# Designing a minibinder against a glutathione transferase

The target is a glutathione transferase from Alphaproteobacteria: MIELFGSDYSVYVRSARLTLEEKGIDYTLCPIDVFAPGGPPDSYLALNPFAKIPTLRHGTFVIYETGAILRYVDEQLEGPALQPDDIQVRARMNQILSILDAYAYSTLVWEIYVERVVKPRDGSAPDEVRISSAIGQARRIVTALEELTRSGPFLLGNQLTLADCHAASMMHLFQQAEEGALLLKSAPVLSRWLEMFRSRASFVKTAPTAGD

The starting binder has 72 residues: EEEEDEEDEEEEELIKELALKYAERLIERYKENNDEADEEELKDKLRVMLRHVKQYVDEDDEIVIKLKKYAN

Structure prediction before any mutation:
């Protein structure tokens, strides 16, 4: 009874899918193309007035905004807890989630990964000034995350949390850009974490699929 | 304190190195362009890149001279 509206290429949708998979929850990915001419259909706008993905439906309950979705999934549905009981560790989890939403998504994914990797693949030239202007902030984000990440195996220690599920999708895209690979060389704890997390069944299952 | 100054210098050097590399890529794309409709757009991008690299290098740097040559 869990419907997740989105596309398999979206980092935020993948964050929700990773969370559902780590909880062991069956769900249906309902395709929504927010880049379609004219935008998504009116029926989707009734579920998400901002025309963004993901949106989650659980029976009659509908919720959008990735951070709210992740917490709803963890708190309402069965499976391993993904939020620490310790208030200070949970505050650290929330700090990482905030950094990802406020800074990493725009800088690491859009200003760097999309420009360097996606645009050339689609036949368009990257905006070199945009990438160049983003390097300082990208380094600051990577450094901050490295400092907040302690010994593993997960970002906050021995418990897998929402921070792991949300960071993995963005950092995986970022490392594919030459700039991301370069900057991650100076973040060894984060790099080892990303390598480990990419090998998890949840990460393998949520990889974008070929349309065939 | 001195460790922070050294790290700031390393960051500035990395940012400069990448900016110069990207400027060369943009110059090469302009030189390879065969489409007159794209020429003025590419010149505008060269002008923006020129202002950008001037944050890191002096007026007599080879990259500045190259950018001025093609942005004109």
């Amino acid at each position: 009874m869990i419907e997740l509206f989105g596309s398999d290429y979206s980092v935020y949708v993948r964050s929700a899918r990773l969370t559902l998979e780590e909880k062991g929850i069956d769900y249906t990915l309902c395709p929504i193309d927010v880049f379609a001419p004219g935008g998504p259909p009116d029926s989707y706008l009734a579920l998400n007035p901002f025309a963004k993905i993901p949106t989650l439906r659980h029976g009659t309950f509908v919720i959008y905004e990735t951070g709210a979705i992740l917490r709803y999934v963890d708190e309402q549905l069965e499976g391993p807890a993904l939020q620490p009981d310790d208030i200070q560790v949970r505050a650290r989890m929330n700090q990482i989630l905030s950094i990802l939403d406020a800074y990493a998504y725009s800088t690491l994914v859009w200003e760097i990964y999309v420009e360097r990797v996606v645009k050339p693949r689609d036949g368009s030239a990257p905006d070199e000034v945009r990438i160049s202007s983003a390097i300082g902030q990208a380094r600051r984000i990577v450094t901050a995350l490295e400092e907040l990440t302690r010994s593993g195996p997960f970002l906050l220690g021995n418990q897998l949390t929402l921070a792991d599920c949300h960071a993995a999708s963005m950092m995986h895209l970022f490392q594919q850009a030459e700039e991301g690979a370069l900057l991650l060389k100076s973040a060894p704890v984060l790099s080892r974490w990303l390598e480990m997390f990419r090998s998890r069944a949840s990460f393998v299952k949520t990889a974008p699929t070929a349309g065939d | 304190e001195e460790e922070e100054d050294e790290e700031d210098e390393e960051e500035e050097e990395l940012i400069k190195e990448l900016a110069l590399k990207y400027a060369e890529r943009l110059i090469e794309r302009y030189k390879e362009n065969n489409d007159e409709a794209d020429e003025e757009e590419l010149k505008d991008k060269l002008r923006v890149m020129l202002r950008h690299v001037k944050q890191y290098v002096d007026e007599d740097d080879e990259i500045v001279i190259k950018l001025k040559k093609y942005a004109n």

The binder's first two helices face a mostly helical site, including target residues R116, A125 to R139, and E178 to S186. Throughout, residues numbered above 100 belong to the target and the rest to the binder. Nothing here has been made or tested: structures and outcomes alike are computed. Each trial modifies the parent, the best design up to that point.

## Trial 1: E11Q, L14I, L18M, R25N

Problem: E11 touches R139, L14 grazes R139, L182 and L183, and L18 meets I135 and L182. R25 lies near R116 and E128 and pairs with E178. What do E11Q, L14I, L18M and R25N do?

Solution: The variant ranks far worse, and the model cannot place it reliably. Losing R25's salt bridge may contribute.

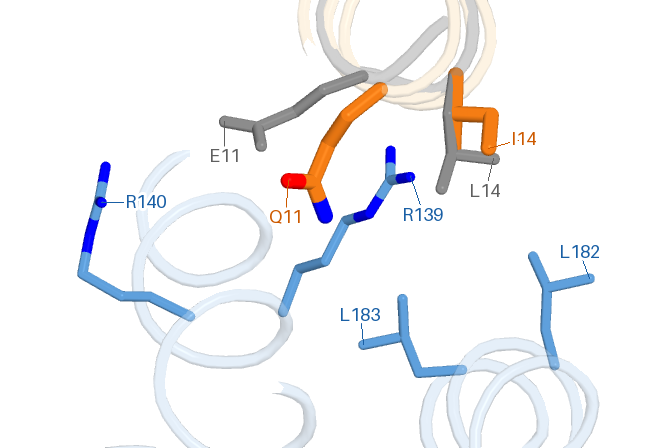
E11Q and L14I, overlaid on the parent's pose near R139, L182 and L183, with old side chains gray, new ones orange and target residues blue. In every panel, a dashed line is a polar contact in that particular model; the discussion ignores those that don't recur across predictions.

## Trial 2: L14I, Y22A, K45L, H52I

Problem: Y22 touches E128, I131 and S132 and hydrogen-bonds to E179. H52 hydrogen-bonds to S132 and meets S133. L14 is marginal, and K45 makes no lasting contact. How do L14I, Y22A, K45L and H52I fare?

Solution: By the model, binding is much less likely, with no dependable pose. Any of the four could be responsible.

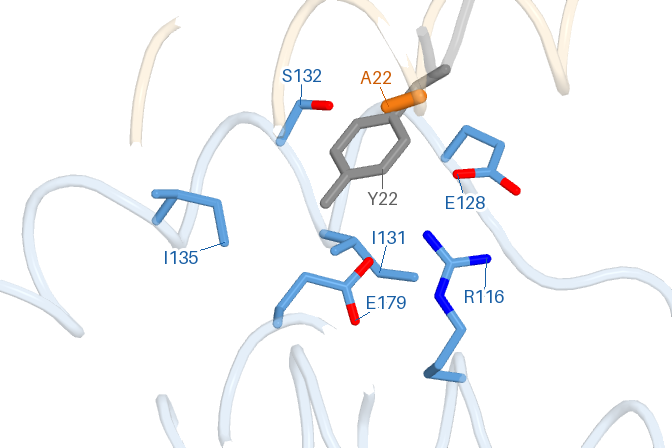
Y22A beside E128, I131, S132 and E179.

## Trial 3: Y22A, H52I

Problem: What if only Y22A and H52I are made, replacing the hydrogen-bond partners of E179 and S132?

Solution: This design ranks better and becomes the parent. A22 touches E128, and I52 touches S132. The binder shifts: L18 leaves I135, but E11 hydrogen-bonds to S186, E12 pairs with R139, and L14 meets L182. Removing the bulky tyrosine may permit this reseating. The comparison implicates L14I, K45L or both in trial 2.

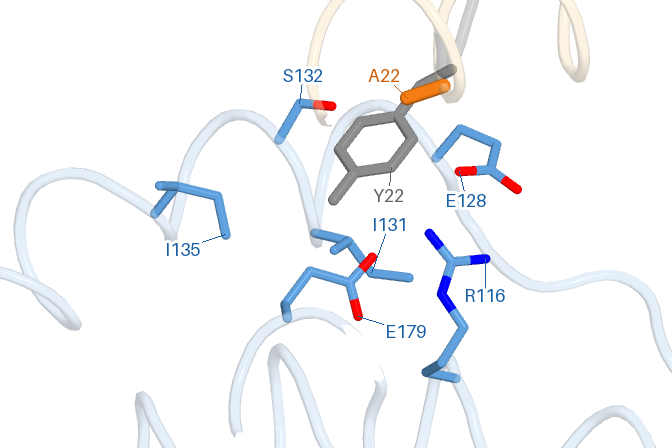
Y22A with R116, E128, S132 and E179.

## Trial 4: K45N, V48A, I52M

Problem: K45 now pairs with D127 and, like V48, touches V129, while I52 meets S132. Do K45N, V48A and I52M help?

Solution: The variant ranks worse. Both V129 contacts survive and M52 also reaches S133, but the D127 salt bridge and E11's hydrogen bond to S186 disappear. Together, those losses may outweigh the gain.

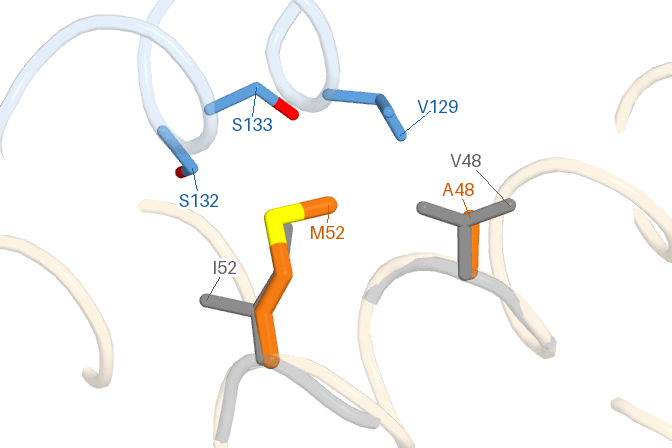
I52M and V48A near V129, S132 and S133.

## Trial 5: L18Y, A22E, R29Q

Problem: L18 lies against E178, E179 and L182, A22 against E128, and R29 against A125. What follows from L18Y, A22E and R29Q?

Solution: The ranking falls sharply, and placement becomes uncertain. Tyrosine may crowd the site, while glutamate brings negative charge toward an acidic patch.

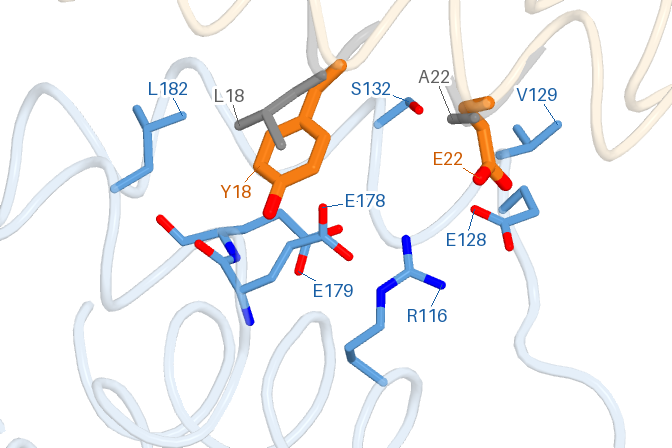
L18Y and A22E, overlaid on the parent's pose near E128, E178, E179 and L182.

## Trial 6: D8E, K21H, R25F, K45H

Problem: D8 brushes R139, K21 and R25 pair with E178, and K45 pairs with D127. Where do D8E, K21H, R25F and K45H lead?

Solution: They rank far worse, without a convincing complex. Histidine is mostly neutral and phenylalanine uncharged, so three salt bridges probably vanish together.

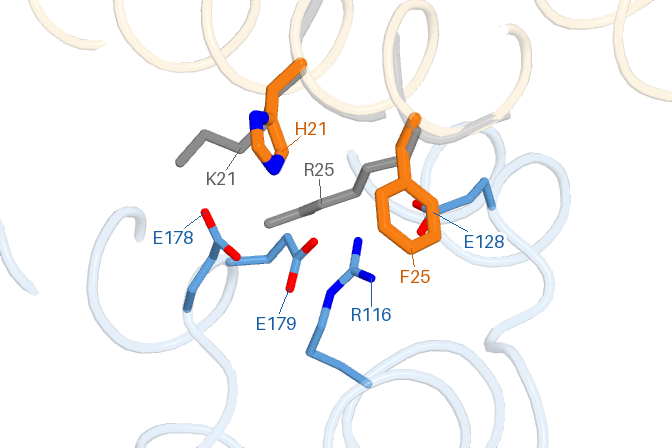
R25F and K21H, overlaid on the parent's pose near R116, E128 and E178.

## Trial 7: E11S, K45L, V48N

Problem: E11 engages R139 and S186, K45 pairs with D127, and K45 and V48 touch V129. What about E11S, K45L and V48N?

Solution: The variant is much less likely to bind, by the model. S11 hydrogen-bonds to R139, the V129 contacts persist, and L18 regains I135. However, both salt bridges to R139, including E12's, are gone, as is the one to D127, plausibly explaining the drop.

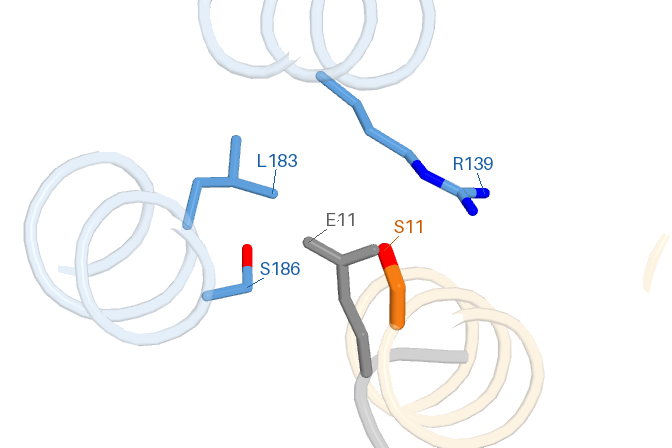
E11S near R139, L183 and S186.

## Trial 8: E12R, L18H, M49A

Problem: E12 pairs with R139, L18 meets E178, E179 and L182, and M49 spans E128, V129 and S132. How do E12R, L18H and M49A compare?

Solution: They rank far worse, leaving the pose unresolved. Arginine could repel R139, and the other changes give up greasy surface.

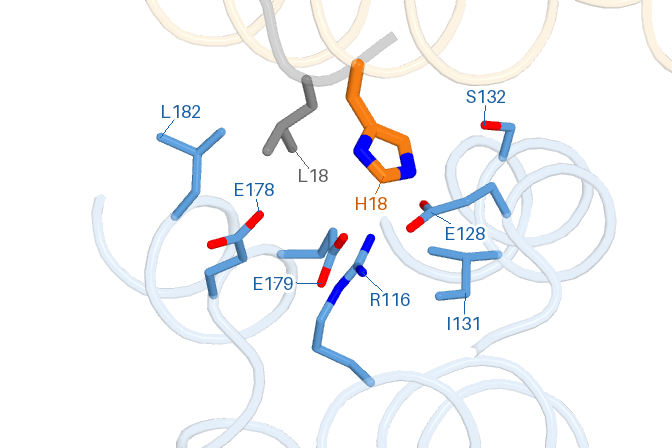
L18H beside E178, E179 and L182.

## Trial 9: E11V, E12A, A22D, I52L

Problem: E11 and E12 pair with R139, A22 touches E128, and I52 touches S132. What comes of E11V, E12A, A22D and I52L?

Solution: Binding is less likely, by the model. V11 meets L183, L52 adds S133, and new salt bridges join D22 to R116 and R29 to E128. Yet A12 only skims R139, D22 sits near like-charged E179, and K45 loses D127. The electrostatic trade appears unfavorable.

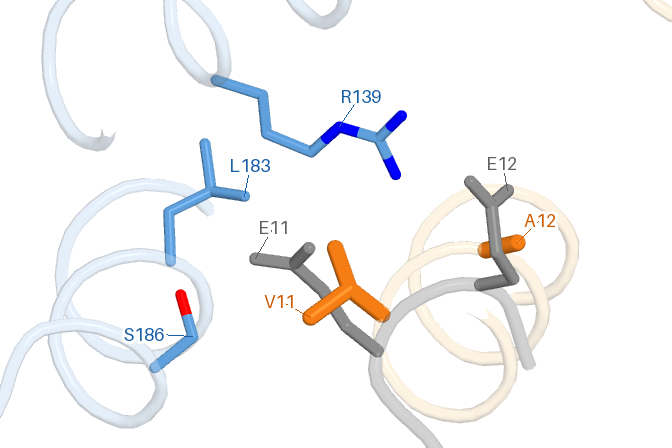
E11V and E12A near R139, L183 and S186.

## Trial 10: L18M, R25L, K45F

Problem: L18 touches E178, E179 and L182, while R25 and K45 pair with E178 and D127. Are L18M, R25L and K45F an improvement?

Solution: The design ranks far worse, with no trustworthy placement. It shares L18M and the loss of R25 with trial 1, making both suspect.

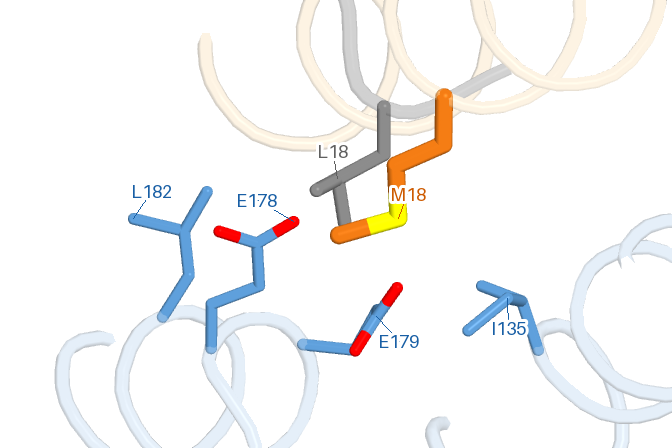
L18M among I135, E178, E179 and L182.

## Trial 11: I15W, R25Y, M49S, I52N

Problem: I15 contacts I135, R139 and L183, R25 pairs with E178, and M49 and I52 share S132. What do I15W, R25Y, M49S and I52N bring?

Solution: A steep fall in rank follows, and no clear pose emerges. Tryptophan may be too large, while helix 2 loses hydrophobic surface.

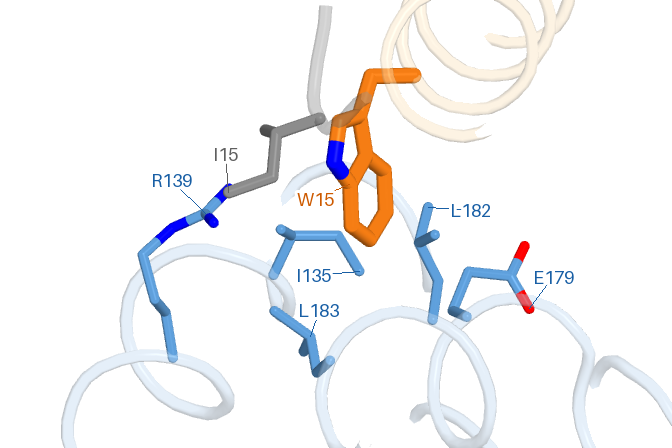
I15W near I135, R139 and L183.

## Trial 12: E12L, L20T, A71S

Problem: E12 pairs with R139, whereas L20 and A71 stay off the target. Do E12L, L20T and A71S matter?

Solution: The variant ranks worse. None of the new residues holds a contact, so the lost salt bridge is the likeliest cause, though effects on folding remain possible.

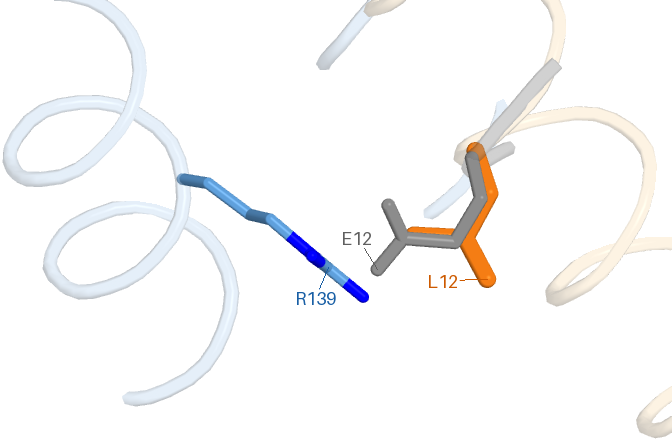
E12L beside R139.

## Trial 13: E11L, R29H, V48A

Problem: E11 pairs with R139 and hydrogen-bonds to S186, R29 touches A125, and V48 touches V129. What happens with E11L, R29H and V48A?

Solution: The design is more likely to bind, by the model, and becomes the parent. L11 rests against R139 and S186, H29 and A48 keep their predecessors' partners, and K45 loses D127. Leucine may suit the hydrocarbon stretch of R139 while E12 supplies the charge, though no change is isolated.

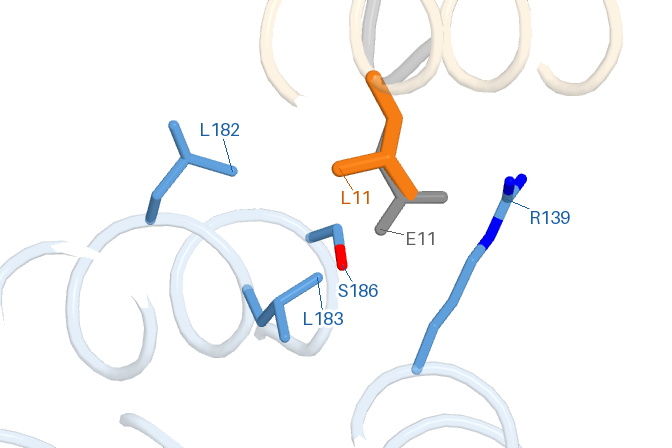
E11L near R139, L183 and S186.

## Trial 14: L14M, L18I, A19T, N34K

Problem: L14 touches L182, L18 touches E179 and L182, and A19 and loop residue N34 lack lasting contacts. How do L14M, L18I, A19T and N34K fare?

Solution: They rank better and are carried forward. M14 keeps L182, I18 adds E178, and T19 grazes S132 and I135. K34 stays off the target, and K45 leaves V129. A snugger fit around L182 may be responsible.

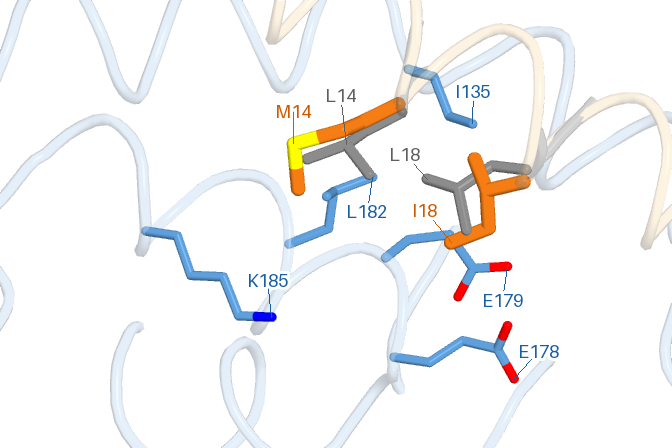
L18I and L14M near E178, E179 and L182.

## Trial 15: E12Q, I15Y, M49E, I52K

Problem: E12 pairs with R139, I15 meets I135 and R139, M49 spans E128, V129 and S132, and I52 touches S132. What do E12Q, I15Y, M49E and I52K do?

Solution: By the model, binding is far less likely, and the pose is uncertain. Glutamine cannot form the salt bridge, tyrosine may crowd I135, and E49 could repel E128.

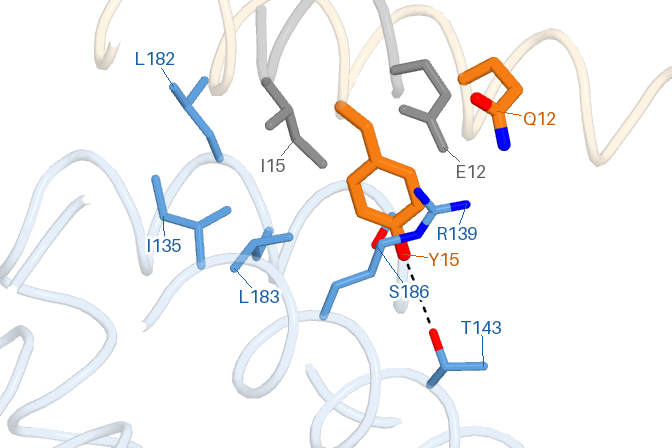
I15Y and E12Q near I135, R139 and L183.

## Trial 16: E12L, K16I, M49I, D61N

Problem: E12 pairs with R139, M49 covers E128, V129 and S132, and K16 and D61 lack regular partners. What follows from E12L, K16I, M49I and D61N?

Solution: The variant ranks far worse and cannot be placed with confidence. E12L accompanied a milder drop in trial 12, so isoleucine's shorter reach at 49 may add to the damage.

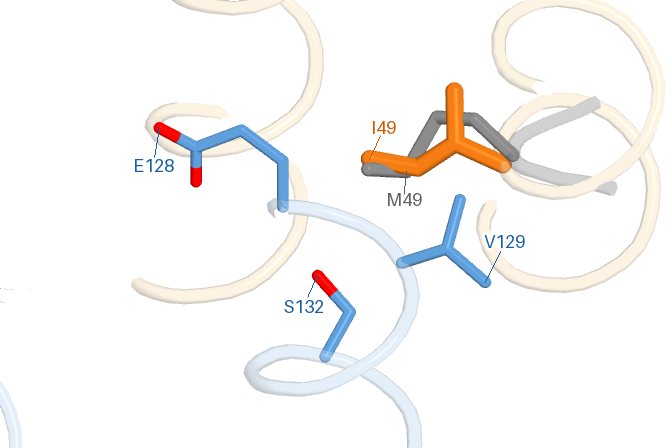
M49I beside E128, V129 and S132.

## Trial 17: E7M, I15M

Problem: E7 makes no lasting contact, and I15 touches I135 and R139. Do E7M and I15M help?

Solution: The pair ranks worse. M7 reaches S186, M15 keeps both partners, and I18 trades E178 for I135. These contacts do not readily explain the decline.

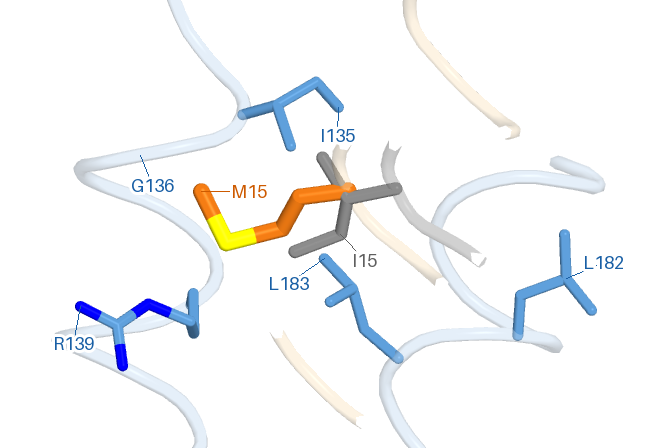
I15M near I135, G136 and R139.

## The resulting design

The best design comes from trial 14 and includes the changes from trials 3 and 13. It ranks far better than the start, with a confidently predicted interface: EEEEDEEDEELEEMIKEITLKAAERLIEHYKENKDEADEEELKDKLRAMLRIVKQYVDEDDEIVIKLKKYAN

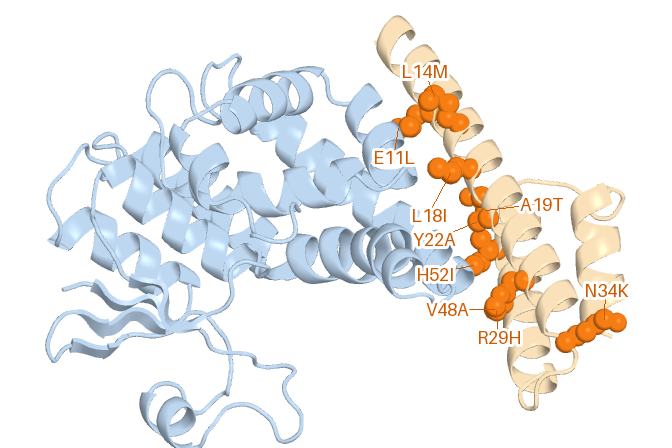
The final complex, with the target pale blue, the binder pale orange and changed side chains as orange spheres.

## What this target wants

The predictions favor a greasy strip on helix 1 flanked by complementary charges. Acidic D8 and E12 pair with R139, while basic K21 and R25 pair with E178. Between them, L11 covers R139 and S186, I15 meets I135, and M14 and I18 meet L182. Small A22 lies against E128 alongside L26, and H29 touches A125. On helix 2, the favored arrangement puts A48 against V129, long M49 across E128, V129 and S132, and hydrophobic I52 against S132.

The predictions discourage replacing E12, R25 or M49, placing rings at 15 or 18, and putting acids at 22. Because these changes all came in groups, each preference remains an inference.